Biochemist: Which surface of the target, an ABM domain-containing protein from Actinomycetes, does this 81-residue minibinder cover?

The target is: MLNVIATLTVKPECTDDFEAAVATARAAFLADEGCLRYDLQRVAKSEGDYVFIEAYDSKDALRRHGAMDEFAAMGQATKTFVTGPPVVTVMTPVGDQVDLAG

The starting binder is: MEEQIEEIEKAVDEIAKSKGKATWFQLSYYKAFFIFVSSEEGLSEEDAEEIKKEAIRLLRKLKKKKNDPDIDEFIEEIREE

Computed backbone of the complex, before any changes:
Amino acid sequence: MLNVIATLTVKPECTDDFEAAVATARAAFLADEGCLRYDLQRVAKSEGDYVFIEAYDSKDALRRHGAMDEFAAMGQATKTFVTGPPVVTVMTPVGDQVDLAG
Amino acid sequence: MEEQIEEIEKAVDEIAKSKGKATWFQLSYYKAFFIFVSSEEGLSEEDAEEIKKEAIRLLRKLKKKKNDPDIDEFIEEIREE
């Protein structure tokens, strides 16, 4: 299992449009069984700082996510909303993890 | 090492098949993926360097097909890793 965080900043006037574009794409991402989590977070007390919290069951699932047409489409739809490219970090779990029921 | 190179080849091939230009999001995710794959336990420094060289070679090939200037920046980031 791989965990991913992606951080970026959105222009304050574009946050509603950014959030809507992500929500539209999220349904497609979660249709892949290997995409276990794709959740957008707003940093507390920020006006445009966001973190994606993601989980994939394998390297193959992460690779497939990066190649999805829907992911590219989200990137195109949001390019003018963001101030720069996201910073992405891939992580593996250490020790026991909490099993969160949705 | 062969498994890591195969994973990189699959990633580049999948980008090449997608329609349109690679996005900042796609390239940022593939950068993180390449770093993760080249940093797996058991790889020597020489193996990691060979994986990096192969990634750069494949990305230059992709650039010819997609003509995307963001790929140039991605290649440079990998070289300086």

Structural biologist: It covers a largely hydrophobic patch of strands, plus the neighbouring helices and a loop, mainly with its own first two helices. Every structure and binding outcome here is computed, not measured.

Biochemist: The binder's Gln26, in helix 2, touches the target's Phe71 and Ala72 and hydrogen-bonds to its Gly66 backbone. Would predicted binding be better or worse after p.Gln26Leu?

Structural biologist: Worse, by prediction. Leucine only grazes Gly66 and Phe71, and the binder's Ala11 and Tyr30 lose contacts too. A branched, nonpolar side chain may sit poorly beside exposed target backbone.

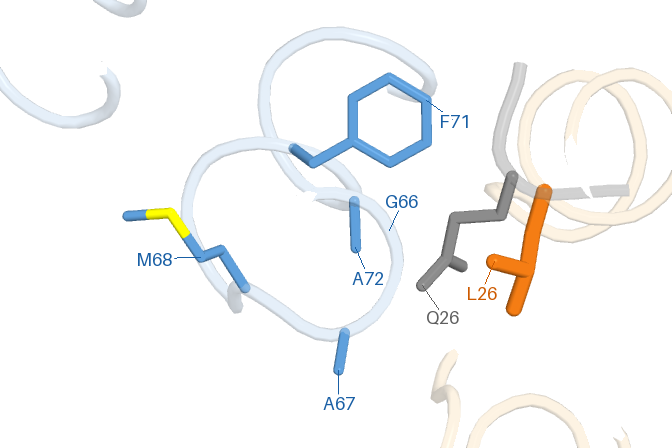
The p.Gln26Leu site, with the old side chain gray, the new one orange, and target residues including Gly66, Phe71 and Ala72 blue. Each close-up shows one of several predicted models, with close polar atoms joined by dashes; a bond that most other predictions lack is treated as absent in the text.

Biochemist: Thr23, in a binder loop, rests against the target's Ala72, Gly75 and Gln76. Is p.Thr23Tyr expected to be a gain-of-affinity mutation?

Structural biologist: No, predicted affinity falls. This candidate cannot be placed reliably on the target, so its contacts are unknown. The ring may be too bulky so near the target helix.

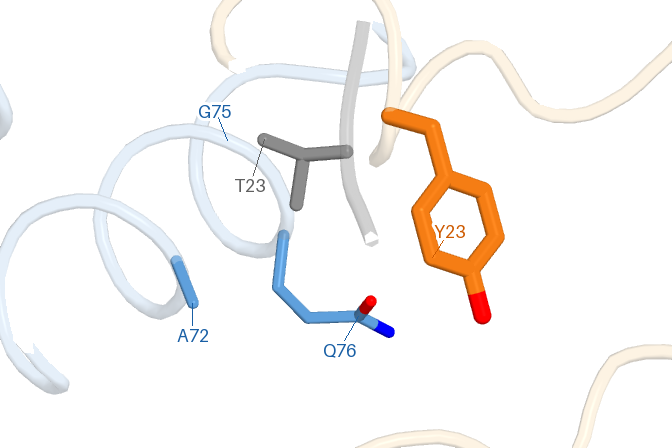
The p.Thr23Tyr site beside target Ala72, Gly75 and Gln76.

Biochemist: Back at the binder's Gln26, with its hydrogen bond to target Gly66, what would you expect from p.Gln26Lys?

Structural biologist: Roughly unchanged binding is expected, so the starting design stays. Lysine merely brushes the target's Gly66, Ala67 and Phe71. The hydrogen bond seems dispensable, and a flexible chain with a polar tip may be what leucine lacks.

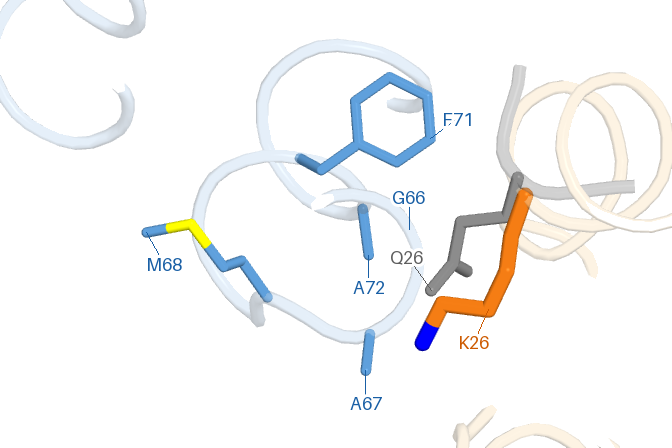
The p.Gln26Lys site with target Gly66, Ala67 and Phe71.

Biochemist: Tyr30, in binder helix 2, touches the target's Gly66 and hydrogen-bonds to the backbone of its Arg63 and Ala67. Would p.Tyr30Lys be expected to bind less well?

Structural biologist: Yes, much weaker binding is predicted, and no dependable bound arrangement emerges. Replacing a ring with a charge may disturb hydrophobic packing, and the target's Arg63 may repel lysine.

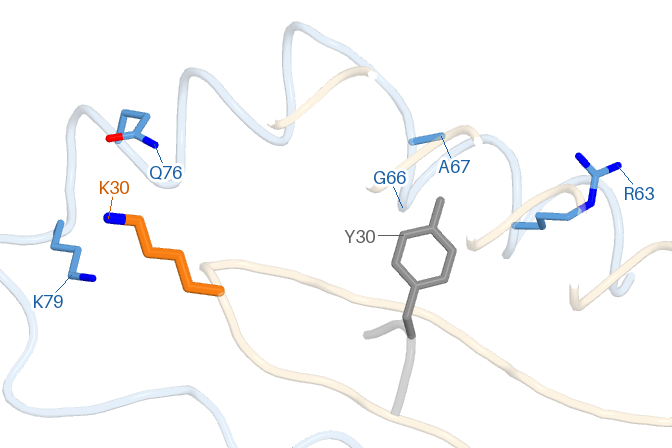
The p.Tyr30Lys candidate laid onto the earlier design's pose, with target Arg63, Gly66 and Ala67.

Biochemist: Asp70, in binder helix 4, just reaches the target's Lys79. Is the p.Asp70Ser candidate expected to bind worse?

Structural biologist: No, it is predicted to bind better, and it becomes the current lead. Serine has no lasting target contact, and the binder's Lys21 and Tyr30 each lose a hydrogen bond. The contacts don't explain the gain.

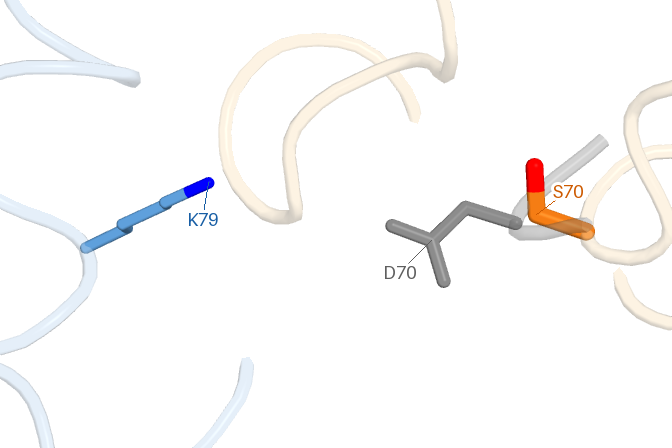
The p.Asp70Ser site with target Lys79.

Biochemist: The binder's loop residue Lys21 now only skims target Gln76. How does p.Lys21Pro compare with the current lead?

Structural biologist: It probably underperforms. Proline makes the same glancing contact, so the predicted cost may lie in its rigid backbone straining the loop that leads into helix 2.

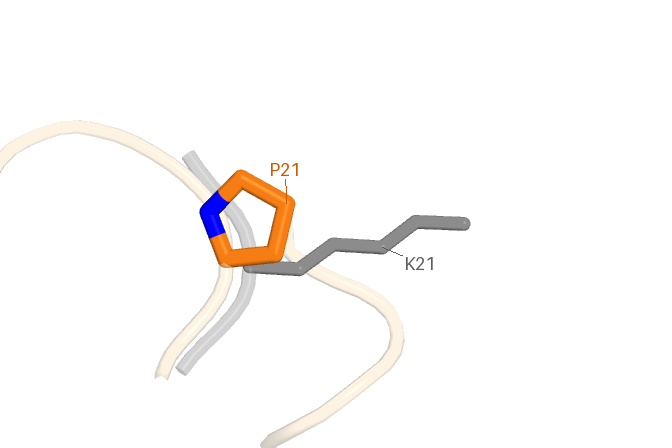
A close-up of p.Lys21Pro in the binder.

Biochemist: Lys10, in binder helix 1, lies against the target's Arg63, positive beside positive. Would modelled binding be better or worse after p.Lys10Phe?

Structural biologist: Far worse, according to the prediction. Phenylalanine touches the target's Arg63 and Ala67, but the binder's Glu14 loses its salt bridge to Arg63. That disruption may outweigh any relief from charge repulsion.

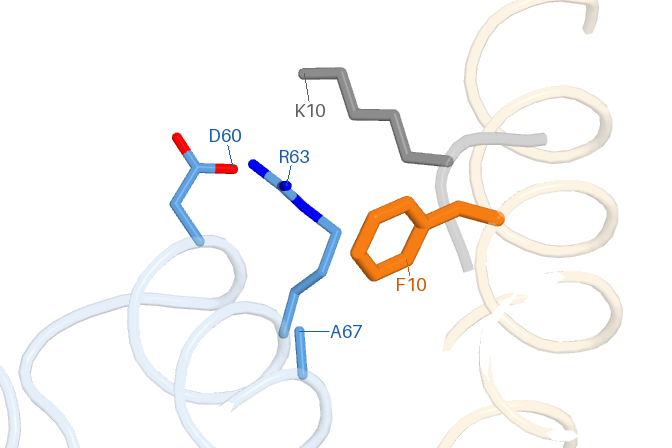
The p.Lys10Phe site near target Asp60, Arg63 and Ala67.

Biochemist: Phe33, in binder helix 2, nestles against the target's Lys59, Leu62 and Arg63. Does p.Phe33Tyr raise predicted affinity?

Structural biologist: No, it reduces modelled affinity. Tyrosine keeps those neighbours, although the binder's Glu3 loses a salt bridge to Lys59. The added hydroxyl may be costly to bury among the hydrocarbon parts of these side chains.

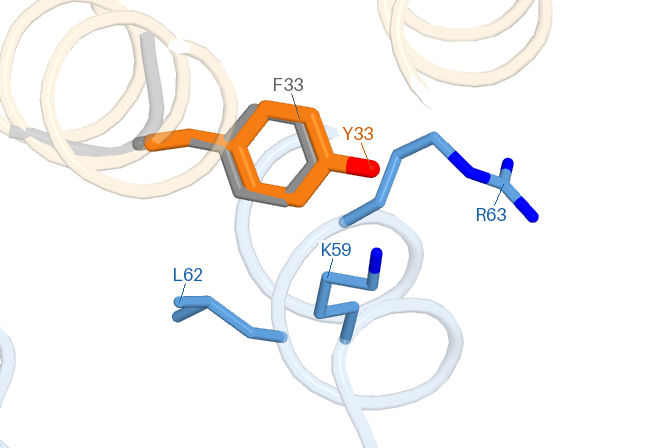
The p.Phe33Tyr site with target Lys59, Leu62 and Arg63.

Biochemist: Ser28, in binder helix 2, touches the target's Pro86 and hydrogen-bonds to its backbone. What would you expect from p.Ser28Leu?

Structural biologist: The predicted result is weaker binding. Leucine still meets Pro86, but has no hydroxyl for the hydrogen bond, and the binder's Phe25 loses touch with that proline. A small donor seems to suit this spot.

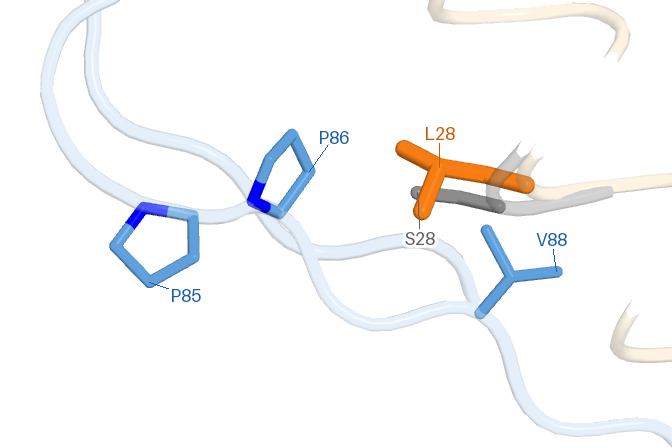
The p.Ser28Leu site beside target Pro85, Pro86 and Val88.

Biochemist: In the current lead, the binder's Thr23 contacts target Gly75 and Gln76. Would p.Thr23Leu be expected to bind less well?

Structural biologist: No, comparable binding is predicted, and the mutation is not kept. Leucine makes no persistent target contact, but the binder's Ala22 and Trp24 reach the target's Ala72 and Lys79 respectively, perhaps compensating. The loop seems to accommodate leucine more easily than tyrosine.

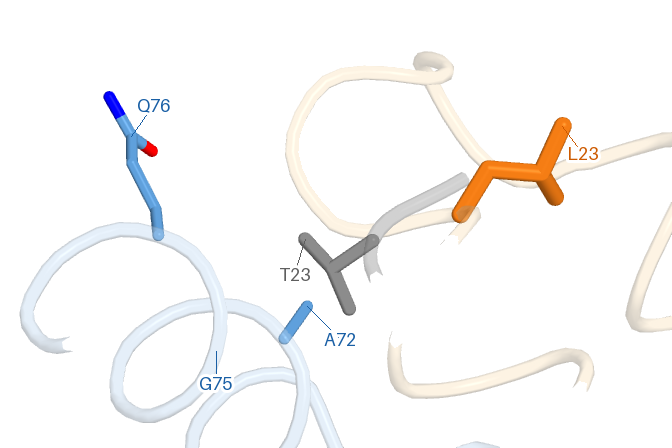
The p.Thr23Leu site with target Ala72, Gly75 and Gln76.

Biochemist: The binder's Tyr30 now only brushes the target's Gly66 and Ala67. Is the p.Tyr30Leu candidate expected to bind worse?

Structural biologist: No, better in the prediction, so the mutation joins p.Asp70Ser in the current lead. Leucine itself holds no steady contact, but the binder's Ile15 now meets Ala67, and its Glu7 switches salt bridges from target Arg63 to Lys59. Given the lysine result, I infer that a compact hydrophobic residue helps the binder's helices settle against the target.

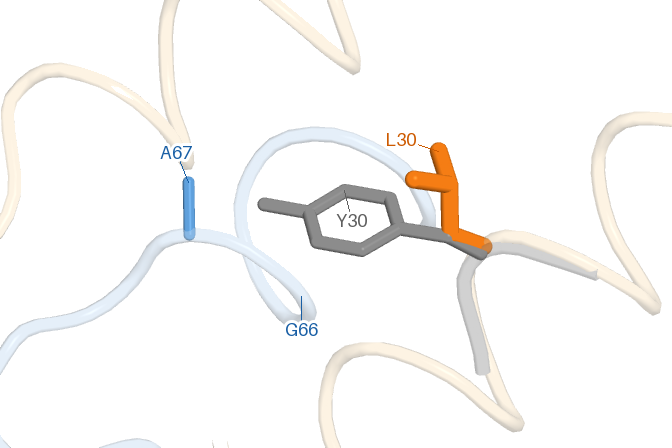
The p.Tyr30Leu site near target Gly66 and Ala67.

Biochemist: Glu14, in binder helix 1, lies along the target's Arg63 and forms a salt bridge with it. How does p.Glu14Val compare with the current lead?

Structural biologist: It is predicted to underperform. Valine touches target Ala67 instead, while the binder's Ile15 loses that contact. Giving up the charge pair is the likely cost.

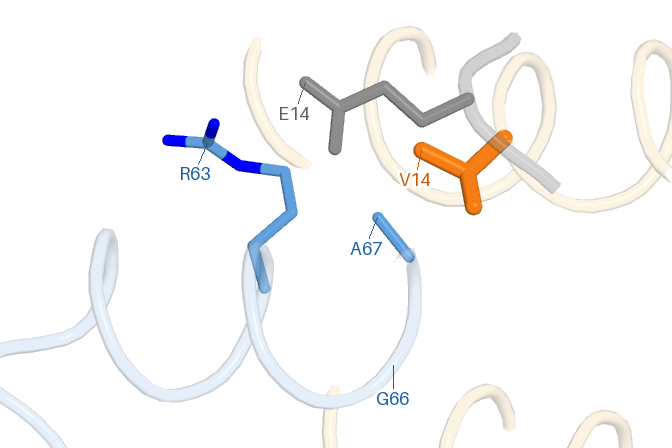
The p.Glu14Val site with target Arg63, Gly66 and Ala67.

Biochemist: Would computed binding be better or worse if p.Glu14Met replaced that same partner of target Arg63?

Structural biologist: Worse, the prediction suggests. Methionine reaches the target's Arg63, Arg64 and Ala67, but is uncharged. Together with valine, this implies that nonpolar contact cannot replace the salt bridge.

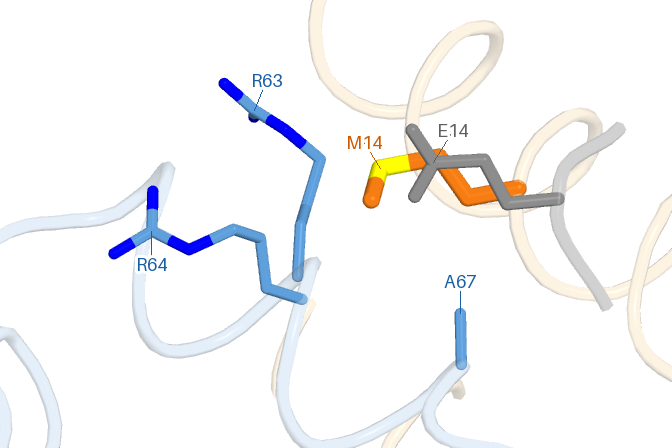
The p.Glu14Met site beside target Arg63, Arg64 and Ala67.

Biochemist: Phe36, late in binder helix 2, contacts the target's Leu2, Lys59, Val90 and Thr92. Is p.Phe36Val expected to be a gain-of-affinity mutation?

Structural biologist: Yes, computed affinity improves, and the current lead takes it on. Valine keeps only Leu2 and Val90. A smaller hydrophobic group may fit these strand residues more comfortably, though the contacts alone don't account for the gain.

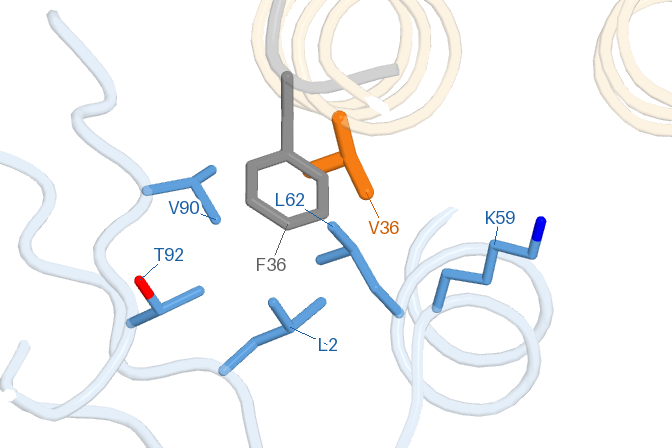
The p.Phe36Val site with target Leu2, Lys59, Val90 and Thr92.

Biochemist: Phe25, early in binder helix 2, sits among the target's Leu8, Phe52, Phe71, Met74 and Pro86. What would you expect from p.Phe25Leu?

Structural biologist: About the same binding is expected, so phenylalanine stays. Leucine retains just Phe71 and Pro86 in this hydrophobic pocket. New target contacts from the binder's Lys21 and Ala22 may offset the loss.

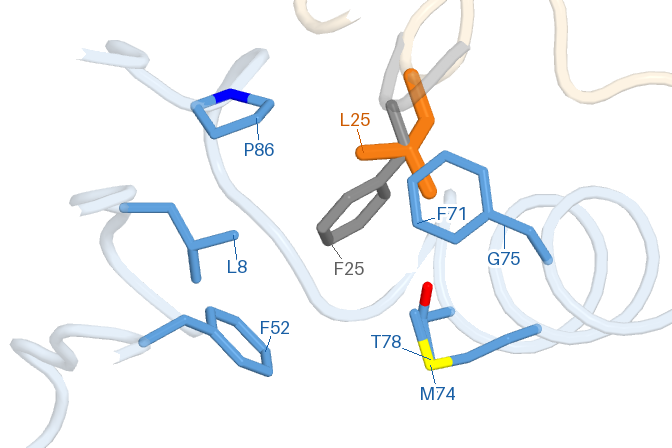
The p.Phe25Leu site amid target Leu8, Phe52, Phe71, Met74 and Pro86.

Biochemist: With the binder's Phe25 in that same pocket, would p.Phe25Met be expected to bind less well?

Structural biologist: Yes, weaker binding is predicted. Methionine touches the target's Phe71, Met74 and Pro86 but misses Leu8 and Phe52. Leucine misses those too, so the difference may be the cost of immobilizing a more flexible chain.

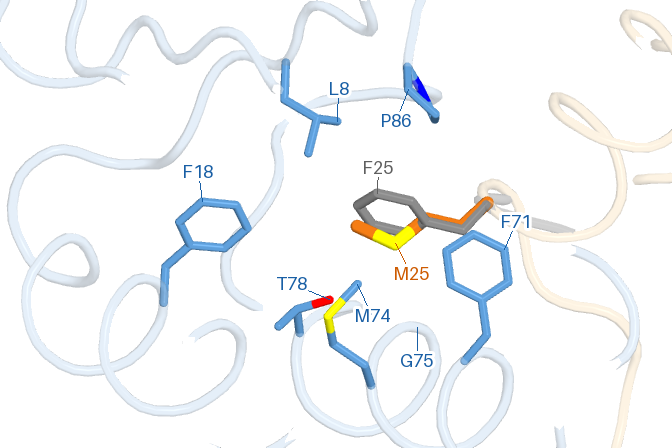
The p.Phe25Met site with target Leu8, Phe71, Met74 and Pro86.

Biochemist: The binder's Phe74, in helix 4, leans on the target's Pro85. Is the p.Phe74Ala candidate expected to bind worse?

Structural biologist: Yes, it is predicted to. Alanine has no consistent contact with the target. Aromatic rings stack well against proline, and a methyl group is probably too short to substitute.

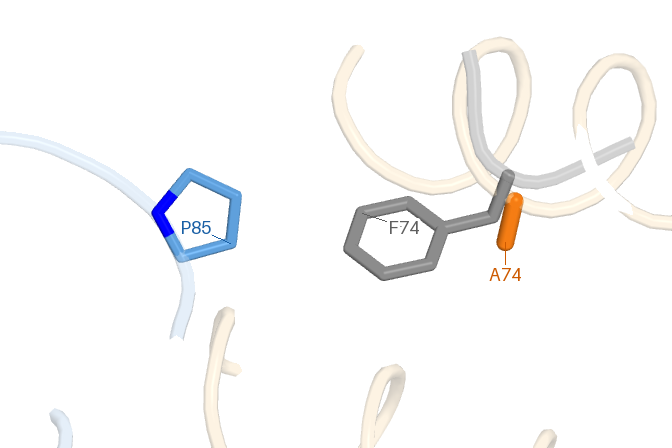
The p.Phe74Ala site beside target Pro85.

Biochemist: The binder's Phe33 now rests on target Lys59 and Arg63. How does p.Phe33Gln compare with the current lead?

Structural biologist: It is predicted to underperform by a wide margin. Glutamine keeps only Arg63. As with tyrosine, added polarity seems unwelcome, and here the ring covering the hydrocarbon stems of those charged residues is gone as well.

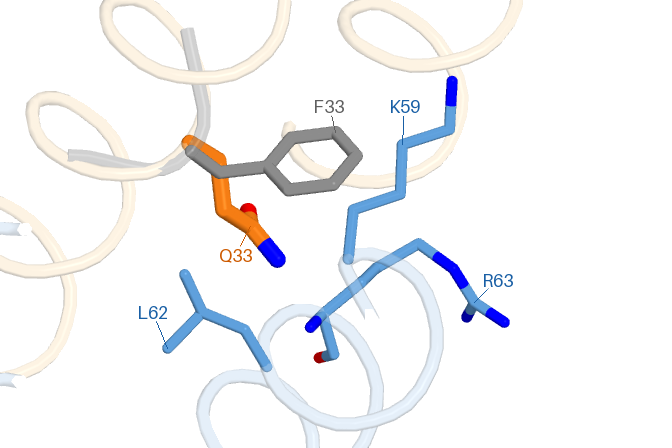
The p.Phe33Gln site near target Lys59, Leu62 and Arg63.

Biochemist: The binder's Ser28 still hydrogen-bonds to the backbone of target Pro86. Would the current lead, with its accumulated mutations, be expected to bind better or worse after p.Ser28Leu?

Structural biologist: Worse again, by prediction. Leucine touches the target's Pro86 and Val88, but the hydrogen bond disappears and contacts shift at the binder's Trp24, Phe25 and Tyr29. The same result in both backgrounds suggests that serine's hydroxyl, small size, or both matter.

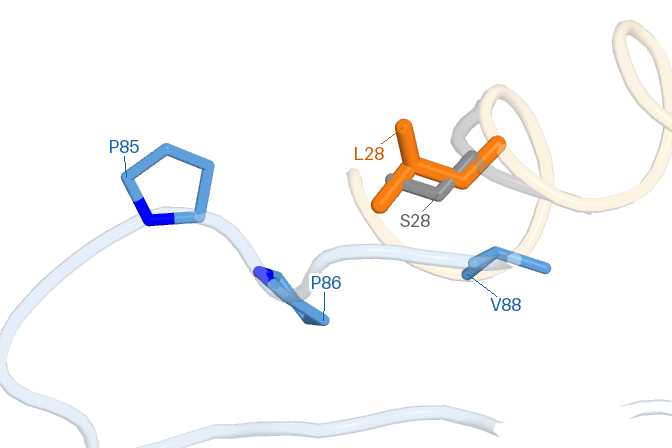
The p.Ser28Leu site with target Pro85, Pro86 and Val88.

Biochemist: Which design comes out best overall?

Structural biologist: The one carrying p.Tyr30Leu+p.Phe36Val+p.Asp70Ser. It is predicted to bind far better than the starting design, with a confidently modelled interface.

Its sequence is: MEEQIEEIEKAVDEIAKSKGKATWFQLSYLKAFFIVVSSEEGLSEEDAEEIKKEAIRLLRKLKKKKNDPSIDEFIEEIREE

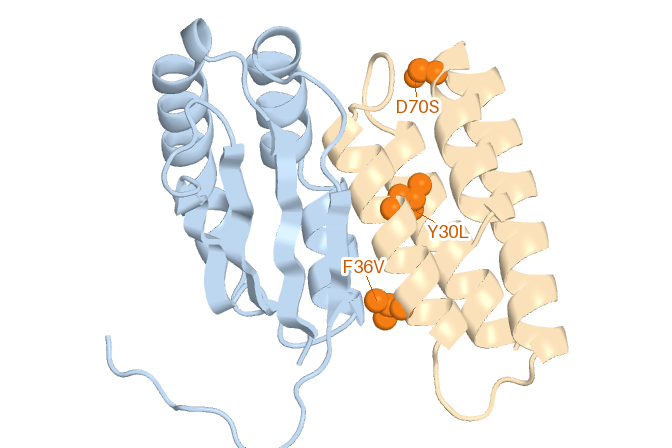
The whole final complex, with the target pale blue, the binder pale orange, and side chains that differ from the start as orange spheres.

Biochemist: So what does this target want from a binder?

Structural biologist: The predictions favor a hydrophobic face on helix 2, supported by well-placed polar groups. On the binder, that means phenylalanine or leucine at 25 for the pocket around target Phe71, Phe33 across target Lys59 and Arg63, and Phe74 from helix 4 against target Pro85. They also favor the binder's Ser28 for the backbone of target Pro86, and its Glu14 for the charge of target Arg63. Compact hydrophobic residues do better than the original rings at binder positions 30 and 36, and serine is preferred to aspartate at 70, for unclear reasons.

The binder's Trp24 also covers the target loop from Val82 to Pro85, its Tyr29 hydrogen-bonds to target Glu54, and its Glu7 and Glu40 pair with target Lys59, although no candidate tests these positions.

The predictions argue most strongly against lysine at binder position 30, glutamine at 33 and phenylalanine at 10. They also disfavor valine or methionine at 14, proline at 21, tyrosine at 23 or 33, methionine at 25, leucine at 26 or 28, and alanine at 74. On this surface, matching size and polarity seems to count for more than adding contacts.